Student: What is the target, and where does the binder sit on it?

Tutor: It is a BIG2 domain-containing protein from a Caudoviricetes phage, perhaps just one domain of it. The binder, a nanobody, is modelled against a largely polar surface of strands and loops. All structures and outcomes here come from computation, not measurement.

Student: I number each chain sequentially, without an antibody scheme. The target is: MPYNVYDENGTKILQDQPSTFTINNLTPLKSYSNYKIEDTQTGKTLVMRPFSTSAKPATGVSVQFNNVSLDLNNNKTSQINVTPVPADTTDTTNFTTSNSSIATVSGTGLITAVGVGTTDITVLVGAQSTTVTVSVS

The starting nanobody is: QVQLVESGGGLVQVGGSLRLSCVVSGSIGSIYSMGWYRQAPGKRREMVADINHLGDTQYAGSVKGRFTISRDNAKKTSYLQMNNVKPEDTGVYYCRLSGSGGYWGQGTQVTVSS

This is the structural model for those sequences.
């Protein structure tokens, strides 16, 4: 009960805590340092040891459209808009094409038509995946 | 195991209407899109319409304004309402389910006659 907690900027984030406490609303996969505990009975402060928050794995992933039509002459590209769940997941997004002779995909999800046909692009966020089917005419 | 079953295909006169249904059986989670593709003889399978889990739709230019896709999540069913059909709409129509996996139906024939 006599302990106050301050963040790295000196802002009081907890007041009147026991010797054990929980700090909420931190960013996942982040290292924190220079947090301080104040003992209000003695006026002494202690710099907390550095600590880190955990990963936040994806539990789902979606795209706006799972089917894309491109045209080699008029409409050669399309951007995949990925929505991971939760939005603040620490898992990264990866894209692969099943046939780069039909369509390629960049590391940011830009699809480029290459040849006539149909191919699938896999959107992977951690263990979660969804598929974009690309038809090129 | 996920299965898709199309129904509602058949013979329809030019200018007429037809409604296709696709029922999904099996366990499929909540985040998926449903779509319709078609294939005429000697042609590549092409996208016709698509509807995502939020209800956003897209259509091939050749059917826009004539076809409407919808879904009933409680019944795990998509519908393709085909209005003002043309001879070029003739083909086998395939249901598509897209999410963590991709699934196709067996297809239903639509034949537009004059």
């Amino acid at each position: 009960m006599p302990y106050n907690v301050y963040d790295e900027n000196g802002t009081k984030i907890l007041q009147d805590q026991p010797s054990t406490f929980t700090i909420n609303n931190l960013t996942p996969l982040k290292s924190y340092s220079n947090y301080k505990i104040e003992d209000t009975q003695t006026g002494k402060t202690l710099v907390m040891r550095p600590f880190s928050t955990s990963a936040k794995p994806a539990t789902g992933v979606s795209v706006q459209f799972n089917n894309v039509s491109l045209d080699l002459n008029n409409n050669k590209t399309s951007q995949i808009n990925v929505t991971p769940v939760p939005a603040d997941t620490t898992d990264t997004t990866n894209f692969t094409t099943s046939n780069s002779s039909i369509a390629t995909v960049s590391g940011t999800g830009l699809i480029t038509a290459v040849g006539v046909g149909t191919t699938d692009i896999t959107v992977l966020v951690g263990a979660q995946s969804t598929t974009v089917t690309v038809s090129v005419s | 195991q996920v299965q898709l079953v199309e129904s509602g295909g058949g013979l329809v006169q030019v200018g007429g209407s037809l409604r296709l249904s696709c029922v999904v059986s099996g366990s499929i989670g909540s985040i998926y899109s449903m779509g319709w593709y078609r294939q005429a003889p000697g042609k590549r399978r092409e996208m016709v319409a698509d509807i995502n889990h939020l209800g956003d739709t897209q259509y091939a230019g050749s059917v826009k304004g004539r076809f409407t896709i919808s879904r009933d999540n409680a019944k795990k069913t998509s519908y393709l309402q085909m209005n003002n059909v043309k001879p070029e709409d003739t083909g086998v129509y395939y249901c598509r389910l897209s999410g963590s996996g991709g699934y196709w139906g067996q297809g239903t024939q639509v034949t537009v006659s004059s």

Each mutant is compared with the parent sequence, the best nanobody so far. What does D56→N + G99→S do?

Tutor: Predicted affinity falls sharply. In the parent, CDR2's D56 rests against target F65, and the backbone of CDR3's G99 hydrogen-bonds to target T130 and T131. The mutant has no reliable pose, and either mutation could be responsible.

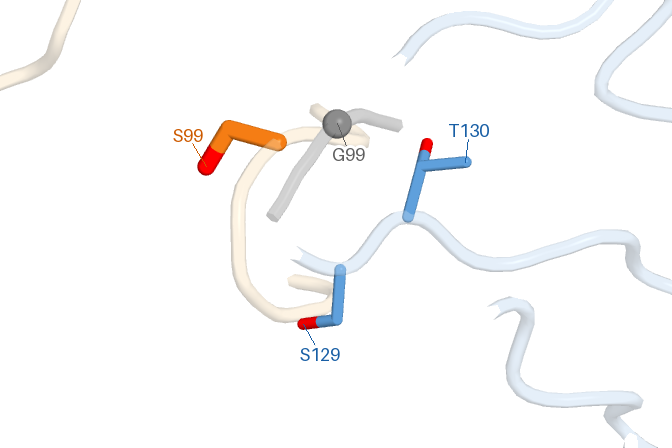
G99→S near target S129 and T130, with the old side chain gray, the new one orange and target residues blue. Here and below, any dashes link polar atoms that lie close in one sampled model; the text counts only contacts that most of the models share.

Student: And S33→N, in CDR1?

Tutor: It is predicted to diminish binding. S33 touches and hydrogen-bonds to target N66. Asparagine is also polar but longer, and may not fit these surroundings, though its placement is too uncertain to tell.

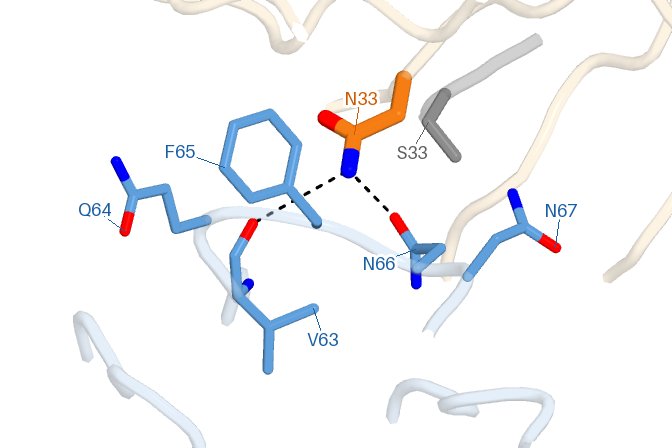
S33→N beside target V63 through N67.

Student: What about R96→F + S98→K + G99→H, all in CDR3?

Tutor: That comes out far behind in the prediction. R96 hydrogen-bonds to target T133, which a phenylalanine side chain cannot do. Larger residues also replace S98, against target N66, and G99. Without a dependable pose, these effects stay entangled.

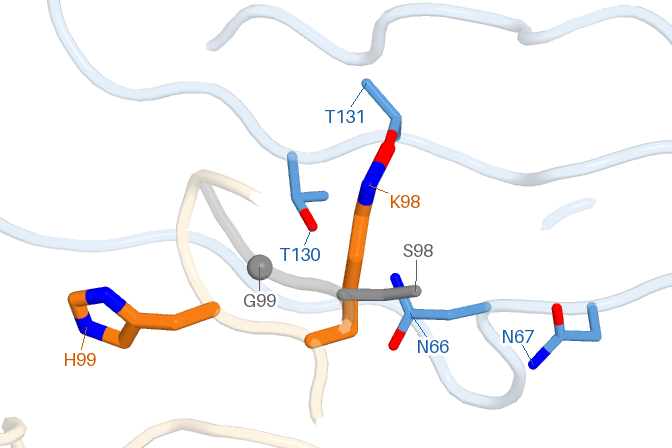
S98→K and G99→H with target N66, N67, T130 and T131.

Student: How does D56→I + R96→F + G99→D fare?

Tutor: It is expected to be a much weaker binder, and it docks uncertainly. The parent's contacts with target F65, T133, T130 and T131 are all at stake. Trading a positive charge for a negative one in CDR3 may contribute.

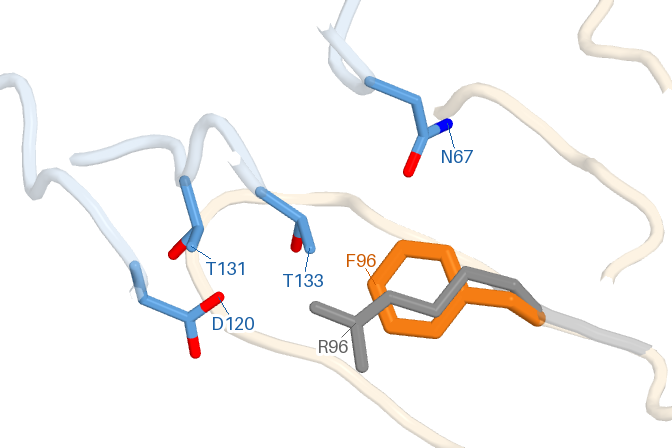
R96→F, overlaid on the parent's pose, with target N67, D120, T131 and T133.

Student: What happens with N52→G + T57→N in CDR2?

Tutor: Predicted affinity drops steeply. N52 hydrogen-bonds to the backbone of target Q64, while T57 only grazes target F65. Losing the amide at 52 is a plausible cause, but neither mutation is isolated and no clear pose emerges.

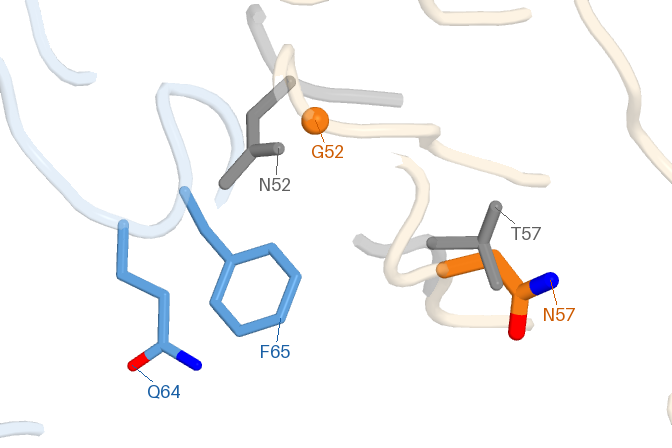
N52→G and T57→N near target Q64 and F65.

Student: And S33→P + D50→Y + S100→D?

Tutor: It scores far below the parent, with no trustworthy placement. The binder's S33 and D50 hydrogen-bond to target N66 and N67 respectively, and S100 skims target S129 to T131. Proline has no hydroxyl and tyrosine is much bulkier than aspartate, so both bonds may suffer.

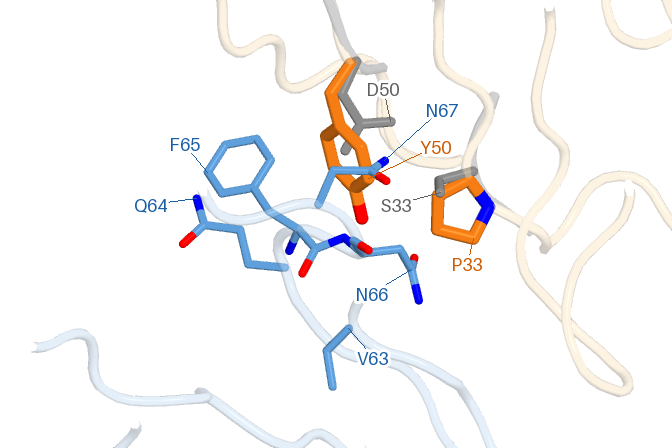
D50→Y and S33→P, overlaid on the parent's pose, with target V63 through N67.

Student: What of G99→R + S100→Y?

Tutor: The pair is predicted to diminish binding greatly. This part of CDR3 lies along target S129 to T131, held through G99's backbone. Such large side chains might obstruct that approach, but the mutant's pose is unresolved.

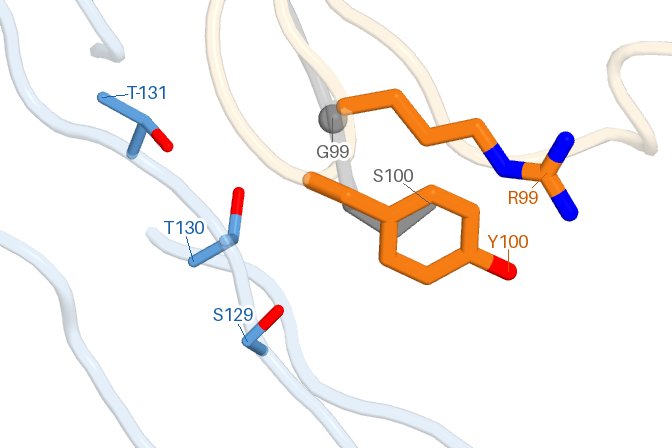
G99→R and S100→Y, overlaid on the parent's pose, with target S129, T130 and T131.

Student: What does T57→S do by itself?

Tutor: Predicted affinity rises sharply, and this becomes the parent sequence. Serine lacks threonine's methyl group, yet both only brush target F65, so the contacts do not explain the gain.

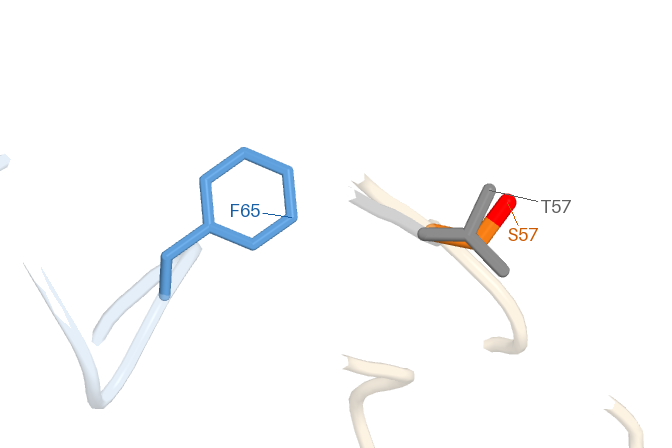
T57→S beside target F65.

Student: With S57 in place, how about R96→H + S100→G?

Tutor: It falls far behind in the prediction and cannot be placed reliably. In the parent, R96 hydrogen-bonds to target T133, and S100's backbone now bonds to target T131. Histidine may lack the reach, or glycine may loosen the loop.

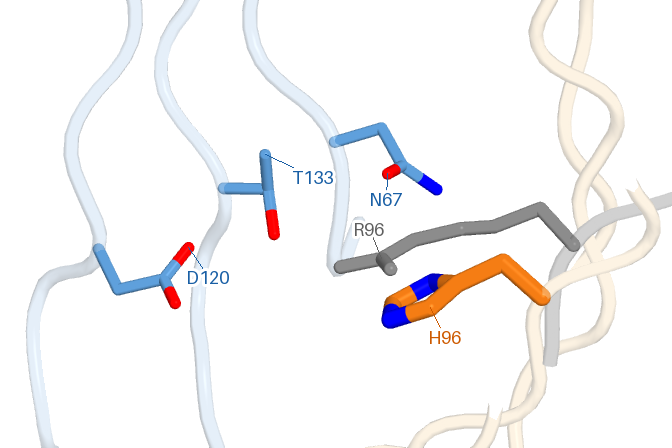
R96→H with target N67, D120 and T133.

Student: And S98→G?

Tutor: Expect a much weaker binder. S98 sits against target N66, and glycine removes that side chain while adding flexibility. No convincing pose remains, but this lone mutation suggests that position 98 benefits from a side chain.

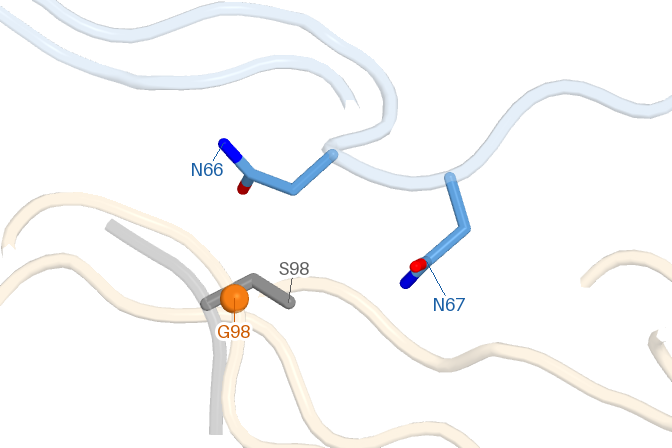
S98→G near target N66 and N67.

Student: What about S57→R + Q58→L?

Tutor: It scores well below the parent and docks ambiguously. Q58 lies against target F65 and hydrogen-bonds to the backbone of target N67. Leucine could offer packing but no such bond, and arginine adds bulk and charge where S57 scarcely meets the target.

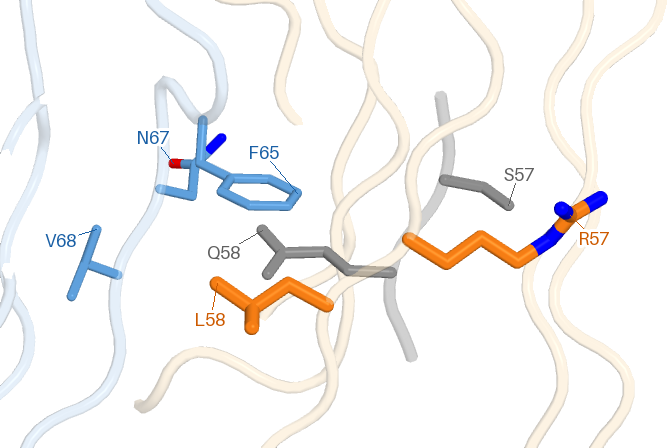
Q58→L and S57→R with target F65, N67 and V68.

Student: How does H53→Y + S98→Y do?

Tutor: It is predicted to boost binding and becomes the new parent. H53 hardly reaches target S62, whereas Y53 packs against it. Y98 keeps the contact with target N66, adds packing on target T131 and hydrogen-bonds to target N67. Tyrosine's broad ring and hydroxyl plausibly suit this polar surface, though neither mutation can take sole credit.

Nearby, the binder's I31 shifts from target S62 to G60, V61 and V85, while its S33 and Y37 stop packing against target N66 and N67 respectively.

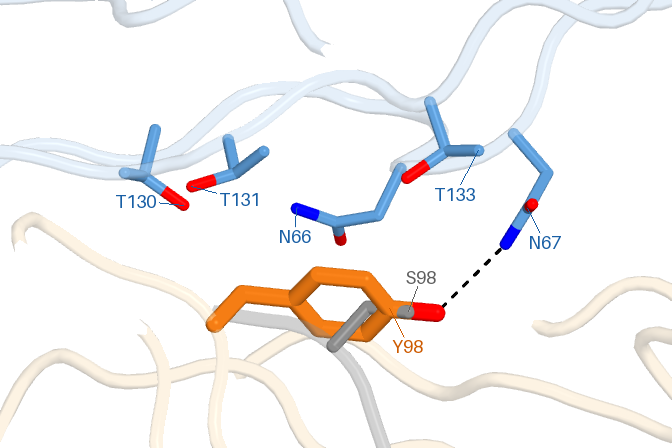
S98→Y among target N66, N67, T130, T131 and T133.

Student: From there, what about D50→T + Y98→H?

Tutor: Predicted affinity falls a long way. D50 hydrogen-bonds to both the side chain and backbone of target N67, but T50 is nearly out of contact. H98 still meets target N66, yet hydrogen-bonds to target T131 instead of N67. The binder's R96 also gains a bond to T131, which apparently cannot make up for the lost grip on N67.

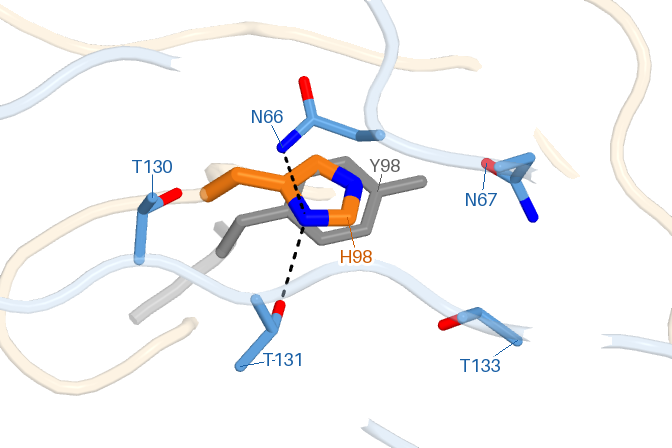
Y98→H among target N66, N67, T130, T131 and T133.

Student: And I31→M, in CDR1?

Tutor: It comes out behind in the prediction. M31 keeps the contacts with target G60, V61 and V85 and adds S62, while the binder's S30 gains a hydrogen bond to the backbone of target T59. These contacts do not account for the loss; perhaps the stiffer, branched isoleucine fits better.

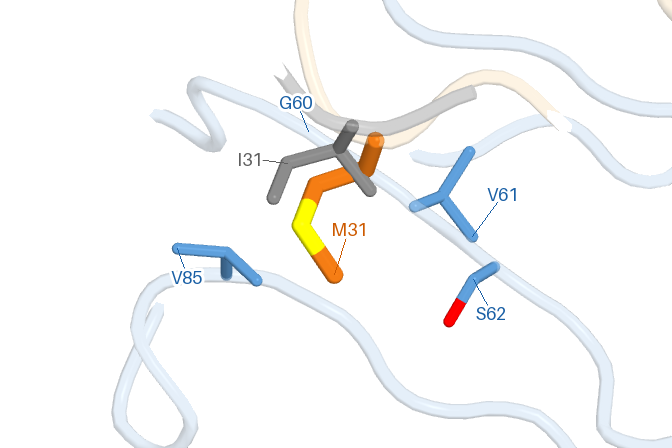
I31→M with target G60, V61, S62 and V85.

Student: What does N52→R do?

Tutor: It is predicted to diminish binding severely, leaving no credible pose. N52 hydrogen-bonds to the backbone of target V63 and Q64. Arginine can donate hydrogen bonds too, but is probably too long here. Together with the earlier mutant carrying glycine, this suggests a preference for a compact amide.

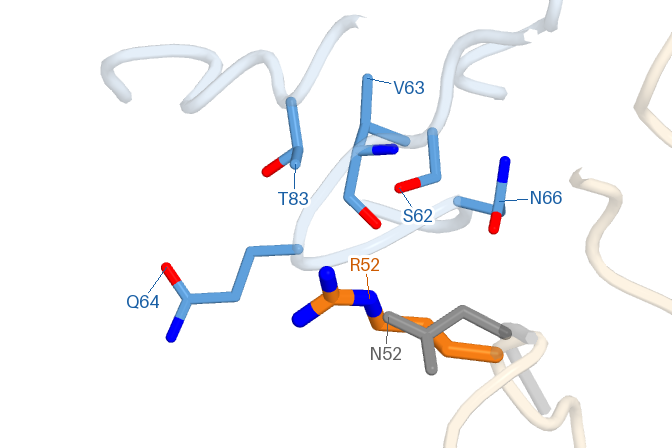
N52→R with target S62, V63, Q64, N66 and T83.

Student: And S33→N + G99→N + S100→Q?

Tutor: It scores above the parent and replaces it. N33 retains serine's hydrogen bond to target N66, packs against that residue, and adds bonds to target S62 and the backbone of V63. G99's backbone bond to target T131 gives way to N99 bonding to the backbones of target V61 and S129 and resting on T130. Q100, like S100, holds target S129 through its backbone, and Y98's backbone now pairs with target T131.

S33→N alone lowered predicted affinity in the starting nanobody, so either its effect depends on its neighbours or the other mutations outweigh it.

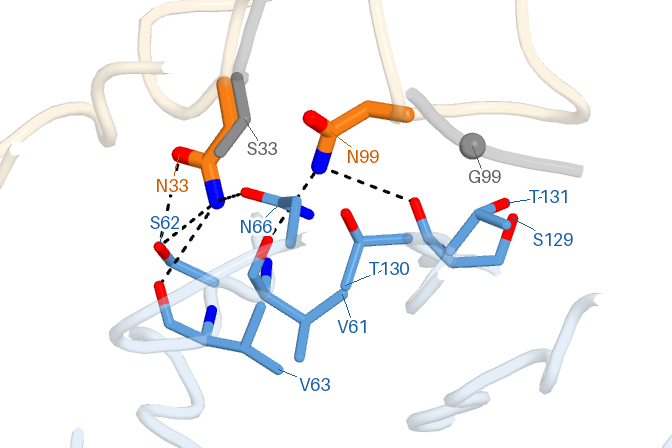
S33→N and G99→N with target V61, S62, V63, N66 and S129 through T131.

Student: Which design is best overall?

Tutor: That last one, which carries S33→N + H53→Y + T57→S + S98→Y + G99→N + S100→Q. It has a confidently modelled interface and is expected to be a much stronger binder than the starting nanobody.

Its sequence is: QVQLVESGGGLVQVGGSLRLSCVVSGSIGSIYNMGWYRQAPGKRREMVADINYLGDSQYAGSVKGRFTISRDNAKKTSYLQMNNVKPEDTGVYYCRLYNQGGYWGQGTQVTVSS

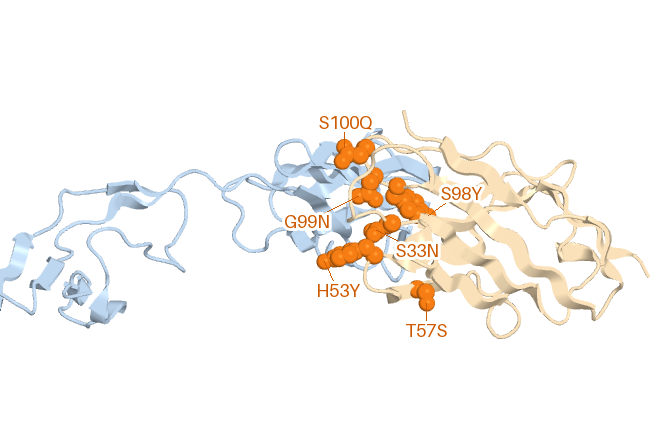
The whole final complex, with the target pale blue, the binder pale orange and side chains that differ from the start as orange spheres.

Student: So what does this target want from a binder?

Tutor: The predictions favor polar side chains that reach its exposed backbone and its asparagines, N66 and N67. In the binder, that means compact amides at 33, 52 and 99, with D50, Q58, Y98 and framework Y37 hydrogen-bonding to target N67. CDR3's backbone pairs with target S129 and T131, while the long, positive R96 reaches target T133 and, in the final model, forms a salt bridge with target D120.

For packing, they favor branched I31 against target V61 and V85, and tyrosines at 53 and 98, with a small serine at 57.

They disfavor arginine at 52, glycine at 98 and methionine at 31. Replacing D50, D56, Q58 or R96 also looks risky, though those were only changed alongside other positions. Likewise, the tyrosines and new amides are supported as sets, so the predictions favor keeping each set together.